Mutating a nanobody against a stress-response A/B barrel protein

The target was a stress-response A/B barrel domain-containing protein from Ascomycota.

Target sequence: MTIVHIVLFEFKPTVGHEVVQDVCKRMLALRQNCIHPTTKQPYILESTGGRDHSPEGHQVGGFTHGFVSHFATEEDRRYYLEEDPAHQAFVKSLEGVIEHVRVVDYTPGVY

Starting nanobody, numbered sequentially along the chain: QVQLQESGGGLVQAGGSLRLSCAASEHDDSIKALGWFRQAPGKEREFVAAISAVLGNTYYADSVKGRFTISRDNAKRTQYLQMSSLKPEDTAVYYCAASKYWWLNDREEDYRYWGQGTQVTVSS

All structures and mutation effects described here were computed, not measured.

1. The first trial made S30V/V54Y in the starting design. The binder's Ser30, in CDR1, had no steady contact, while Val54, in CDR2, rested against target Val91. Introduced together, the mutations were a predicted setback for binding, and the parent was kept. The variant could not be placed confidently on the target. Tyrosine may have been too bulky beside the helix carrying Val91, although its effect was not isolated.

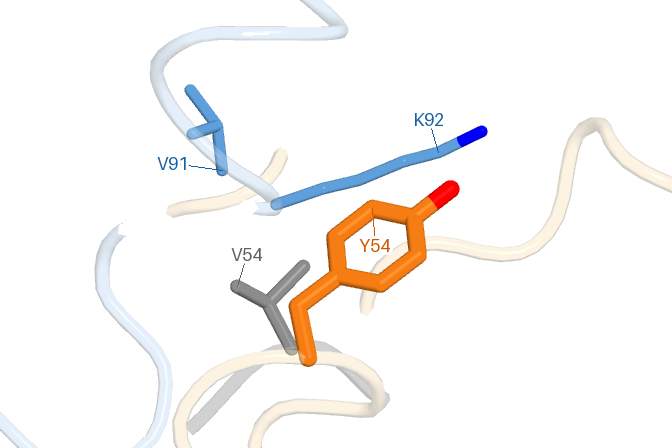
V54Y is shown with the old side chain in gray, the new one in orange, and target Val91 and Lys92 in blue. Only one of the repeated predictions is pictured each time, with dashes for its possible hydrogen bonds; the description keeps to bonds found in a majority of the models.

2. W103V/R112S changed CDR3, where Trp103 lay against target Leu81 and Val103, and Arg112 formed a salt bridge with target Glu82. The predicted outcome for engagement of the target was a loss. No reliable binding geometry emerged. Giving up nonpolar surface, a charge pair or both could have been responsible.

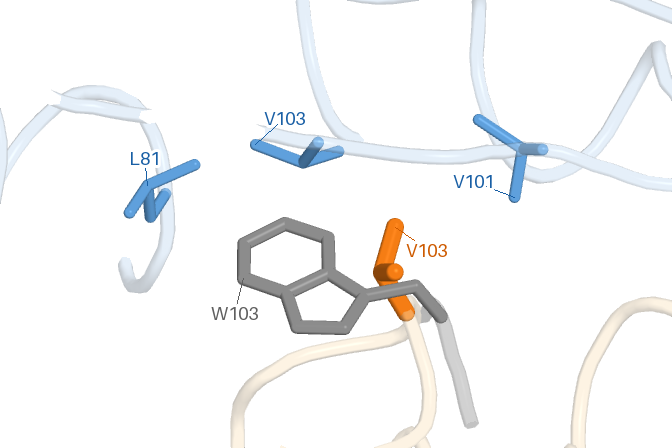
W103V is shown beside target Leu81, Val101 and Val103.

3. L55R/N57P/R112E replaced Leu55, which touched target Leu94 and Ile98, Asn57, which hydrogen-bonded to the backbone of target Glu99, and Arg112, the partner of target Glu82. Against the parent, the computed outcome was strongly negative for binding, and the pose was uncertain. Each mutation had a plausible cost: arginine brought charge to a hydrophobic patch, proline removed a hydrogen-bonding side chain, and glutamate faced another acid.

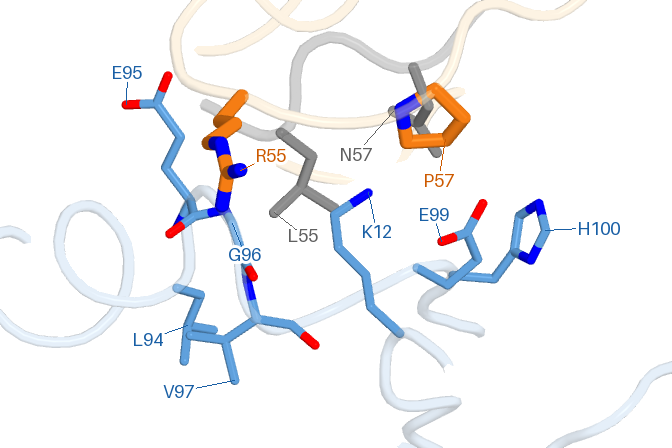
L55R/N57P is overlaid on the parent's pose near target Leu94, Glu95, Glu99 and His100.

4. D29S/W102F altered Asp29, which had no steady partner, and Trp102, which sat among target Phe9, Val91, Leu94 and Val101. Following these mutations, the target was predicted to be bound better, and the variant became the parent. Phe102 kept the same hydrophobic partners, while Ser29 made no lasting contact. The smaller ring may have fitted more comfortably, or losing an acid may have suited a glutamate-rich site, but the contacts alone did not explain the gain.

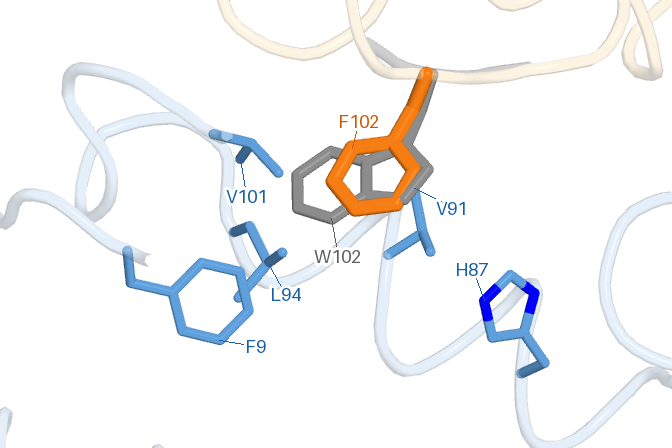
W102F is shown among target Phe9, His87, Val91, Leu94 and Val101.

5. K32L/Y101R replaced Lys32, which grazed target Gln88 and Val91, and Tyr101, which leaned on target Leu81. In this binder, the pair was a large predicted setback. Leu32 met target Lys92, as did the backbone of Ser29 through a hydrogen bond. Arg101 kept target Leu81 and added a salt bridge to Glu82, but the binder's Val54 left target Val91. Losing that contact or the aromatic ring may have outweighed the additions, so a new salt bridge was no guarantee of a better design.

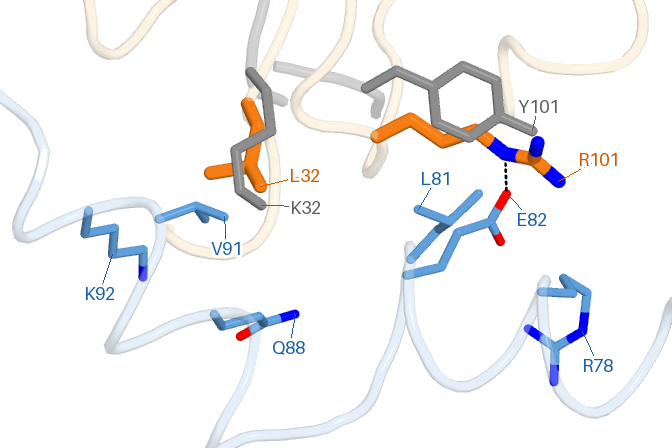
K32L/Y101R is shown with target Leu81, Glu82, Gln88, Val91 and Lys92.

6. Y101K/F102Y changed neighboring rings: Tyr101 on target Leu81, and Phe102 among target Phe9, Val91, Leu94 and Val101. The modelled outcome for engagement was a large loss, with no well-defined complex. Lysine lacked the flat face of tyrosine, and the hydroxyl added at binder position 102 may have been costly to bury in nonpolar surroundings.

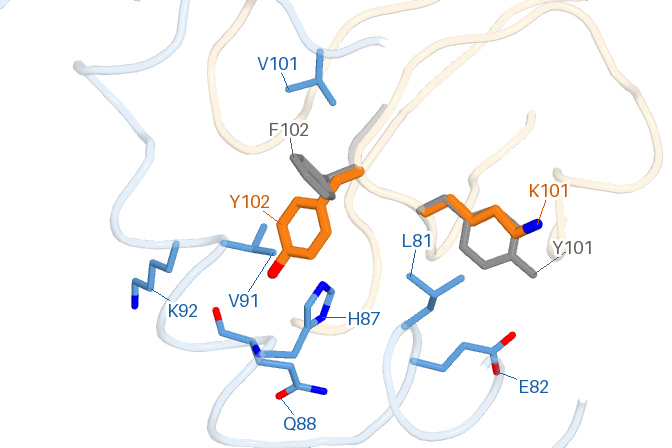
Y101K/F102Y is overlaid on the parent's pose near target Leu81, Glu82, Val91 and Val101.

7. S52N/Y101R mutated Ser52, a CDR2 residue without a steady contact, and Tyr101, the neighbor of target Leu81. Compared with the parent, the computed result was strongly negative, and the binder found no convincing position. Tyr101 had now been exchanged for a basic residue alongside three different mutations, each time at great predicted cost, which suggested that its site preferred tyrosine to a flexible, charged chain.

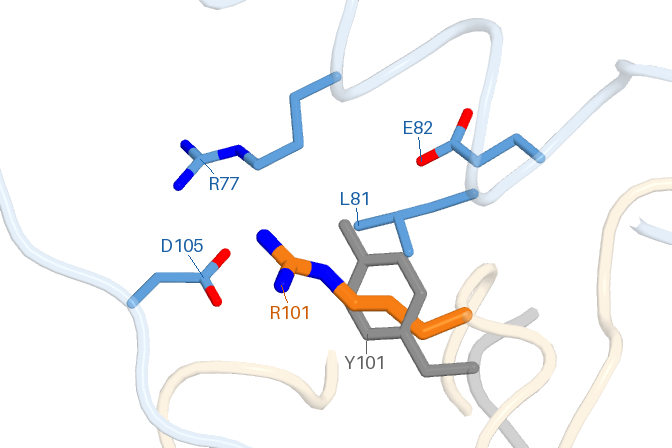
Y101R is shown with target Arg77, Leu81, Glu82 and Asp105.

8. S52N/V54I/W103A changed the noncontacting Ser52, Val54 on target Val91, and Trp103, which in this parent spanned target His5, Leu81, Val101 and Val103. After these mutations, the target was expected to be bound better, and all three were carried forward. Asn52 had no steady partner, Ile54 reached target Lys92 and Glu95 as well as Val91, and Ala103 retained only target Val103. Elsewhere, Lys32 gained a hydrogen bond to the backbone of target Leu81, and Tyr101 came against target Glu82. The longer isoleucine may have filled space along the helix, while removing tryptophan may have let the neighboring loops settle closer.

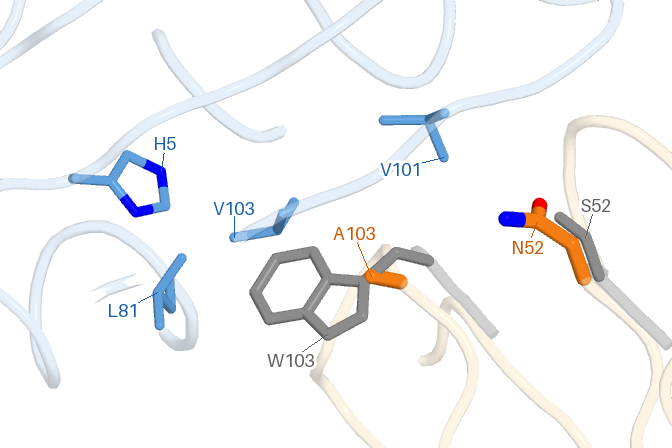
S52N/W103A is shown with target His5, Leu81, Val101 and Val103.

9. N57R/R112I replaced Asn57, now lying against target His100, and Arg112, still paired with target Glu82. Introduced into the new parent, the mutations were a major setback for predicted binding. The model gave no trustworthy arrangement. Isoleucine could not preserve the salt bridge, and a long arginine may have crowded the target strand around His100.

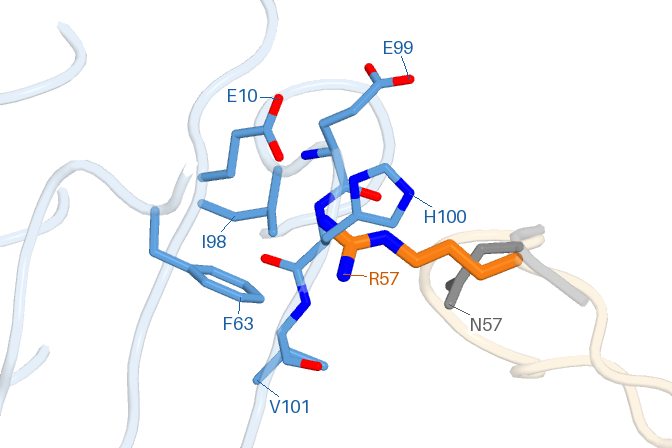
N57R is overlaid on the parent's pose near target Ile98, Glu99, His100 and Val101.

10. Y101F/R112Y altered two partners of target Glu82: Tyr101, which hydrogen-bonded to it while also touching target Leu81, and Arg112, which paired with its charge. The predicted outcome for engagement was a steep loss, and the pose was unresolved. Removing both the hydroxyl at 101 and the positive charge at 112 probably left that glutamate poorly complemented, even though an aromatic ring remained.

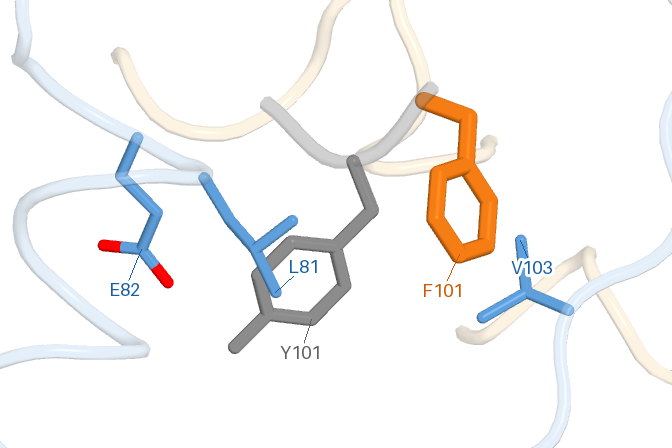
Y101F is shown beside target Leu81, Glu82 and Val103.

11. I54D/R112K changed Ile54, which lay along target Val91, Lys92 and Glu95, and Arg112, bridged to target Glu82. Relative to the parent, the computed outcome was sharply negative, without a dependable pose. Aspartate removed nonpolar surface and may have been repelled by target Glu95. Lysine kept arginine's charge but not its reach or hydrogen-bonding geometry, so it may also have contributed.

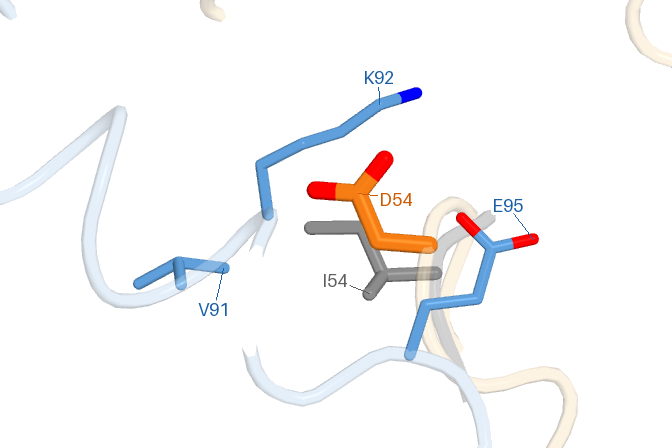
I54D is shown beside target Val91, Lys92 and Glu95.

12. I54L/L55Y/K100Y replaced Ile54 on target Val91, Lys92 and Glu95, Leu55 on target Leu94, Ile98 and Val101, and Lys100 on target Glu82. With these mutations, the target was predicted to be bound far worse than by the parent. The new contacts could not be assigned reliably. Tyrosine may have overfilled the space used by Leu55, though altered branching at 54 and lost charge at 100 were also possible causes.

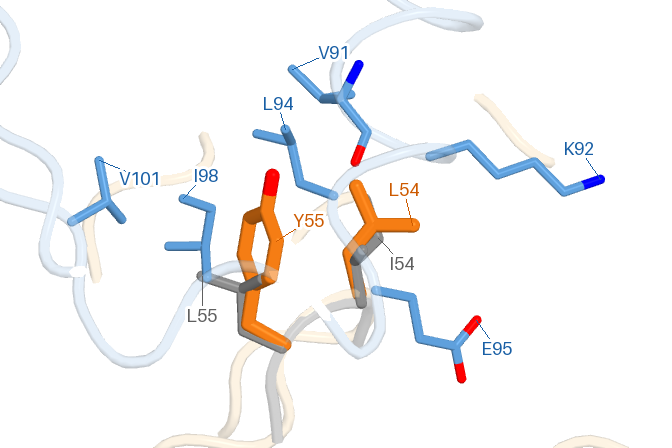
I54L/L55Y is overlaid on the parent's pose near target Val91, Leu94, Glu95 and Ile98.

13. L55V/K100I again changed Leu55, among target Leu94, Ile98 and Val101, and Lys100, beside target Glu82. In this binder, the pair was a large setback for modelled binding. Val55 kept target Leu94 and Ile98 but no longer reached Val101, Ile100 still touched target Glu82, and Lys32 lost its hydrogen bond to target Leu81. Much of the packing survived, so the cost may have come from a looser fit at 55 or the missing positive charge beside an acid.

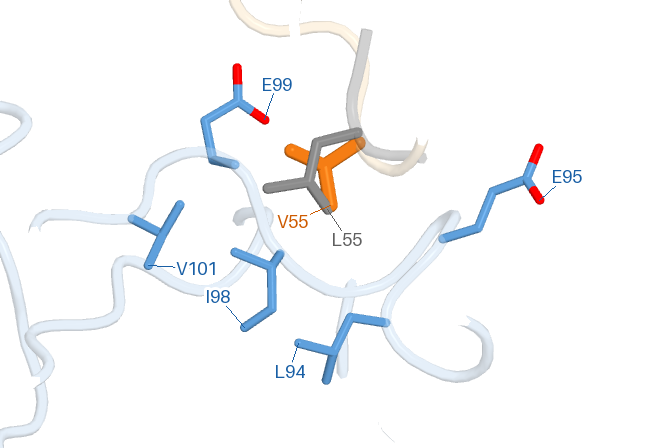
L55V is shown with target Leu94, Glu95, Ile98, Glu99 and Val101.

14. S30R/K32L changed CDR1, where Ser30 brushed target Glu82 and Gln88, and Lys32 touched target Val91 and hydrogen-bonded to the Leu81 backbone. The predicted outcome for engagement was an improvement, and the variant became the parent. Arg30 lay against target Gln88 and formed a salt bridge with target Glu83, which also paired with the binder's Lys100. Leu32 contacted target Val91, while Ile54 moved off it. Better charge matching was a plausible reason, though neither mutation was tested alone. The acceptance of K32L here also pointed toward Y101R as the liability in trial 5.

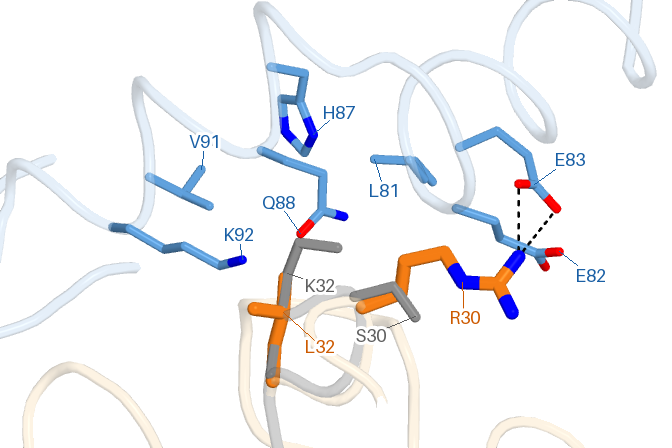
S30R/K32L is shown with target Leu81, Glu82, Glu83, Gln88 and Val91.

15. S29I/L55P replaced Ser29, whose backbone now hydrogen-bonded to target Lys92, and Leu55, which rested on target Leu94 and Ile98. Against the parent, the computed result was strongly negative, and no clear docking geometry remained. Proline may have distorted CDR2 and withdrawn a hydrophobic contact, while the branched isoleucine could have shifted the CDR1 backbone.

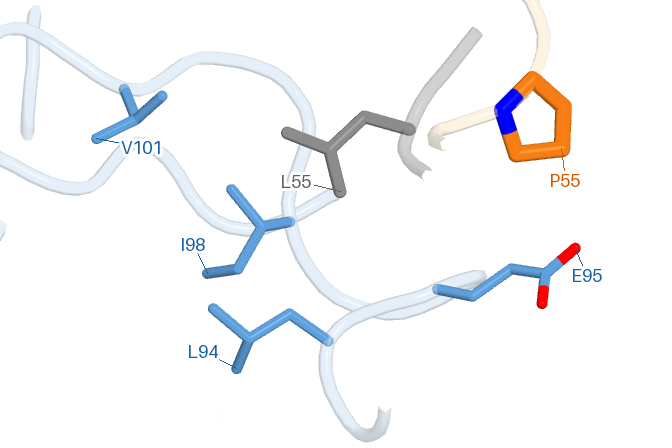
L55P is overlaid on the parent's pose near target Leu94, Glu95, Ile98 and Val101.

16. L32E/L55I/F102S changed Leu32 on target Val91, Leu55 on target Leu94 and Ile98, and Phe102 on target Val91, Leu94 and Val101. Following these mutations, the target was expected to be bound far worse, and the parent was kept. The variant had no credible pose. An acid at 32 and a small polar residue at 102 probably left the target's hydrophobic patch poorly covered.

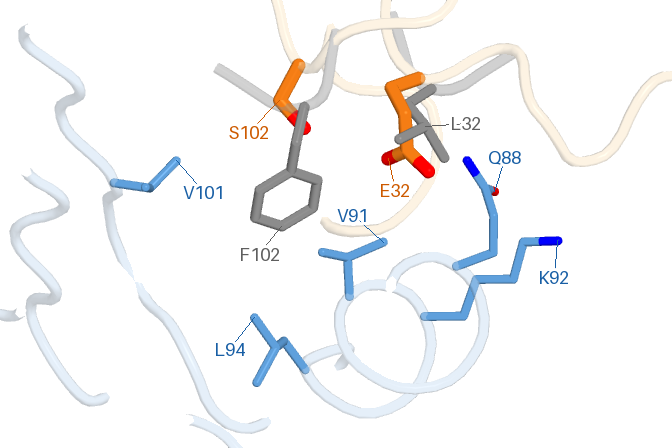
L32E/F102S is overlaid on the parent's pose near target Gln88, Val91, Leu94 and Val101.

The best design overall came from trial 14 and carried D29S/S30R/K32L/S52N/V54I/W102F/W103A. It was predicted to bind far better than the starting nanobody, with a confidently modelled interface.

Final sequence: QVQLQESGGGLVQAGGSLRLSCAASEHDSRILALGWFRQAPGKEREFVAAINAILGNTYYADSVKGRFTISRDNAKRTQYLQMSSLKPEDTAVYYCAASKYFALNDREEDYRYWGQGTQVTVSS

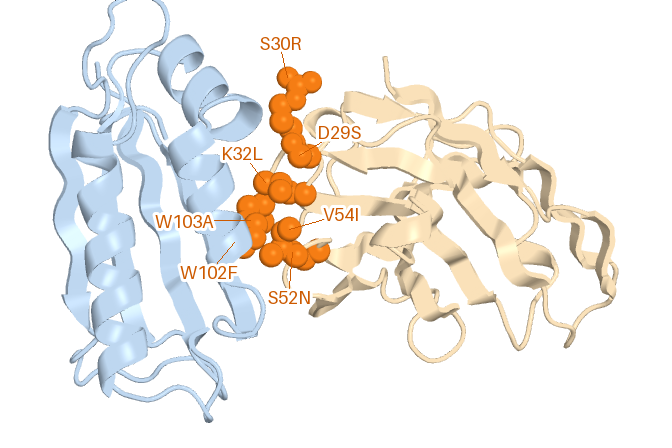
The final complex is shown with the target in pale blue, the binder in pale orange, and side chains that differ from the start as orange spheres.

The predictions favored well-fitted nonpolar side chains over target Val91, Leu94, Ile98 and Val101, supplied by the binder's Leu32, Leu55 and Phe102. Beside them, Ile54 lay along target Lys92 and Glu95, and the backbone of Ser29 hydrogen-bonded to that lysine. A small alanine sufficed at binder position 103. Around target Glu82 and Glu83, the predictions favored positive charge from Arg30, Lys100 and Arg112, together with Tyr101, which covered target Leu81 and hydrogen-bonded to Glu82.

They disfavored variants that replaced the binder's Leu55, Lys100, Tyr101 or Arg112, or that put tyrosine or aspartate at 54, proline or arginine at 57, or a hydroxyl-bearing residue at 102. Because every trial combined mutations, these preferences were inferred from recurring patterns and were best supported at positions 55, 101 and 112.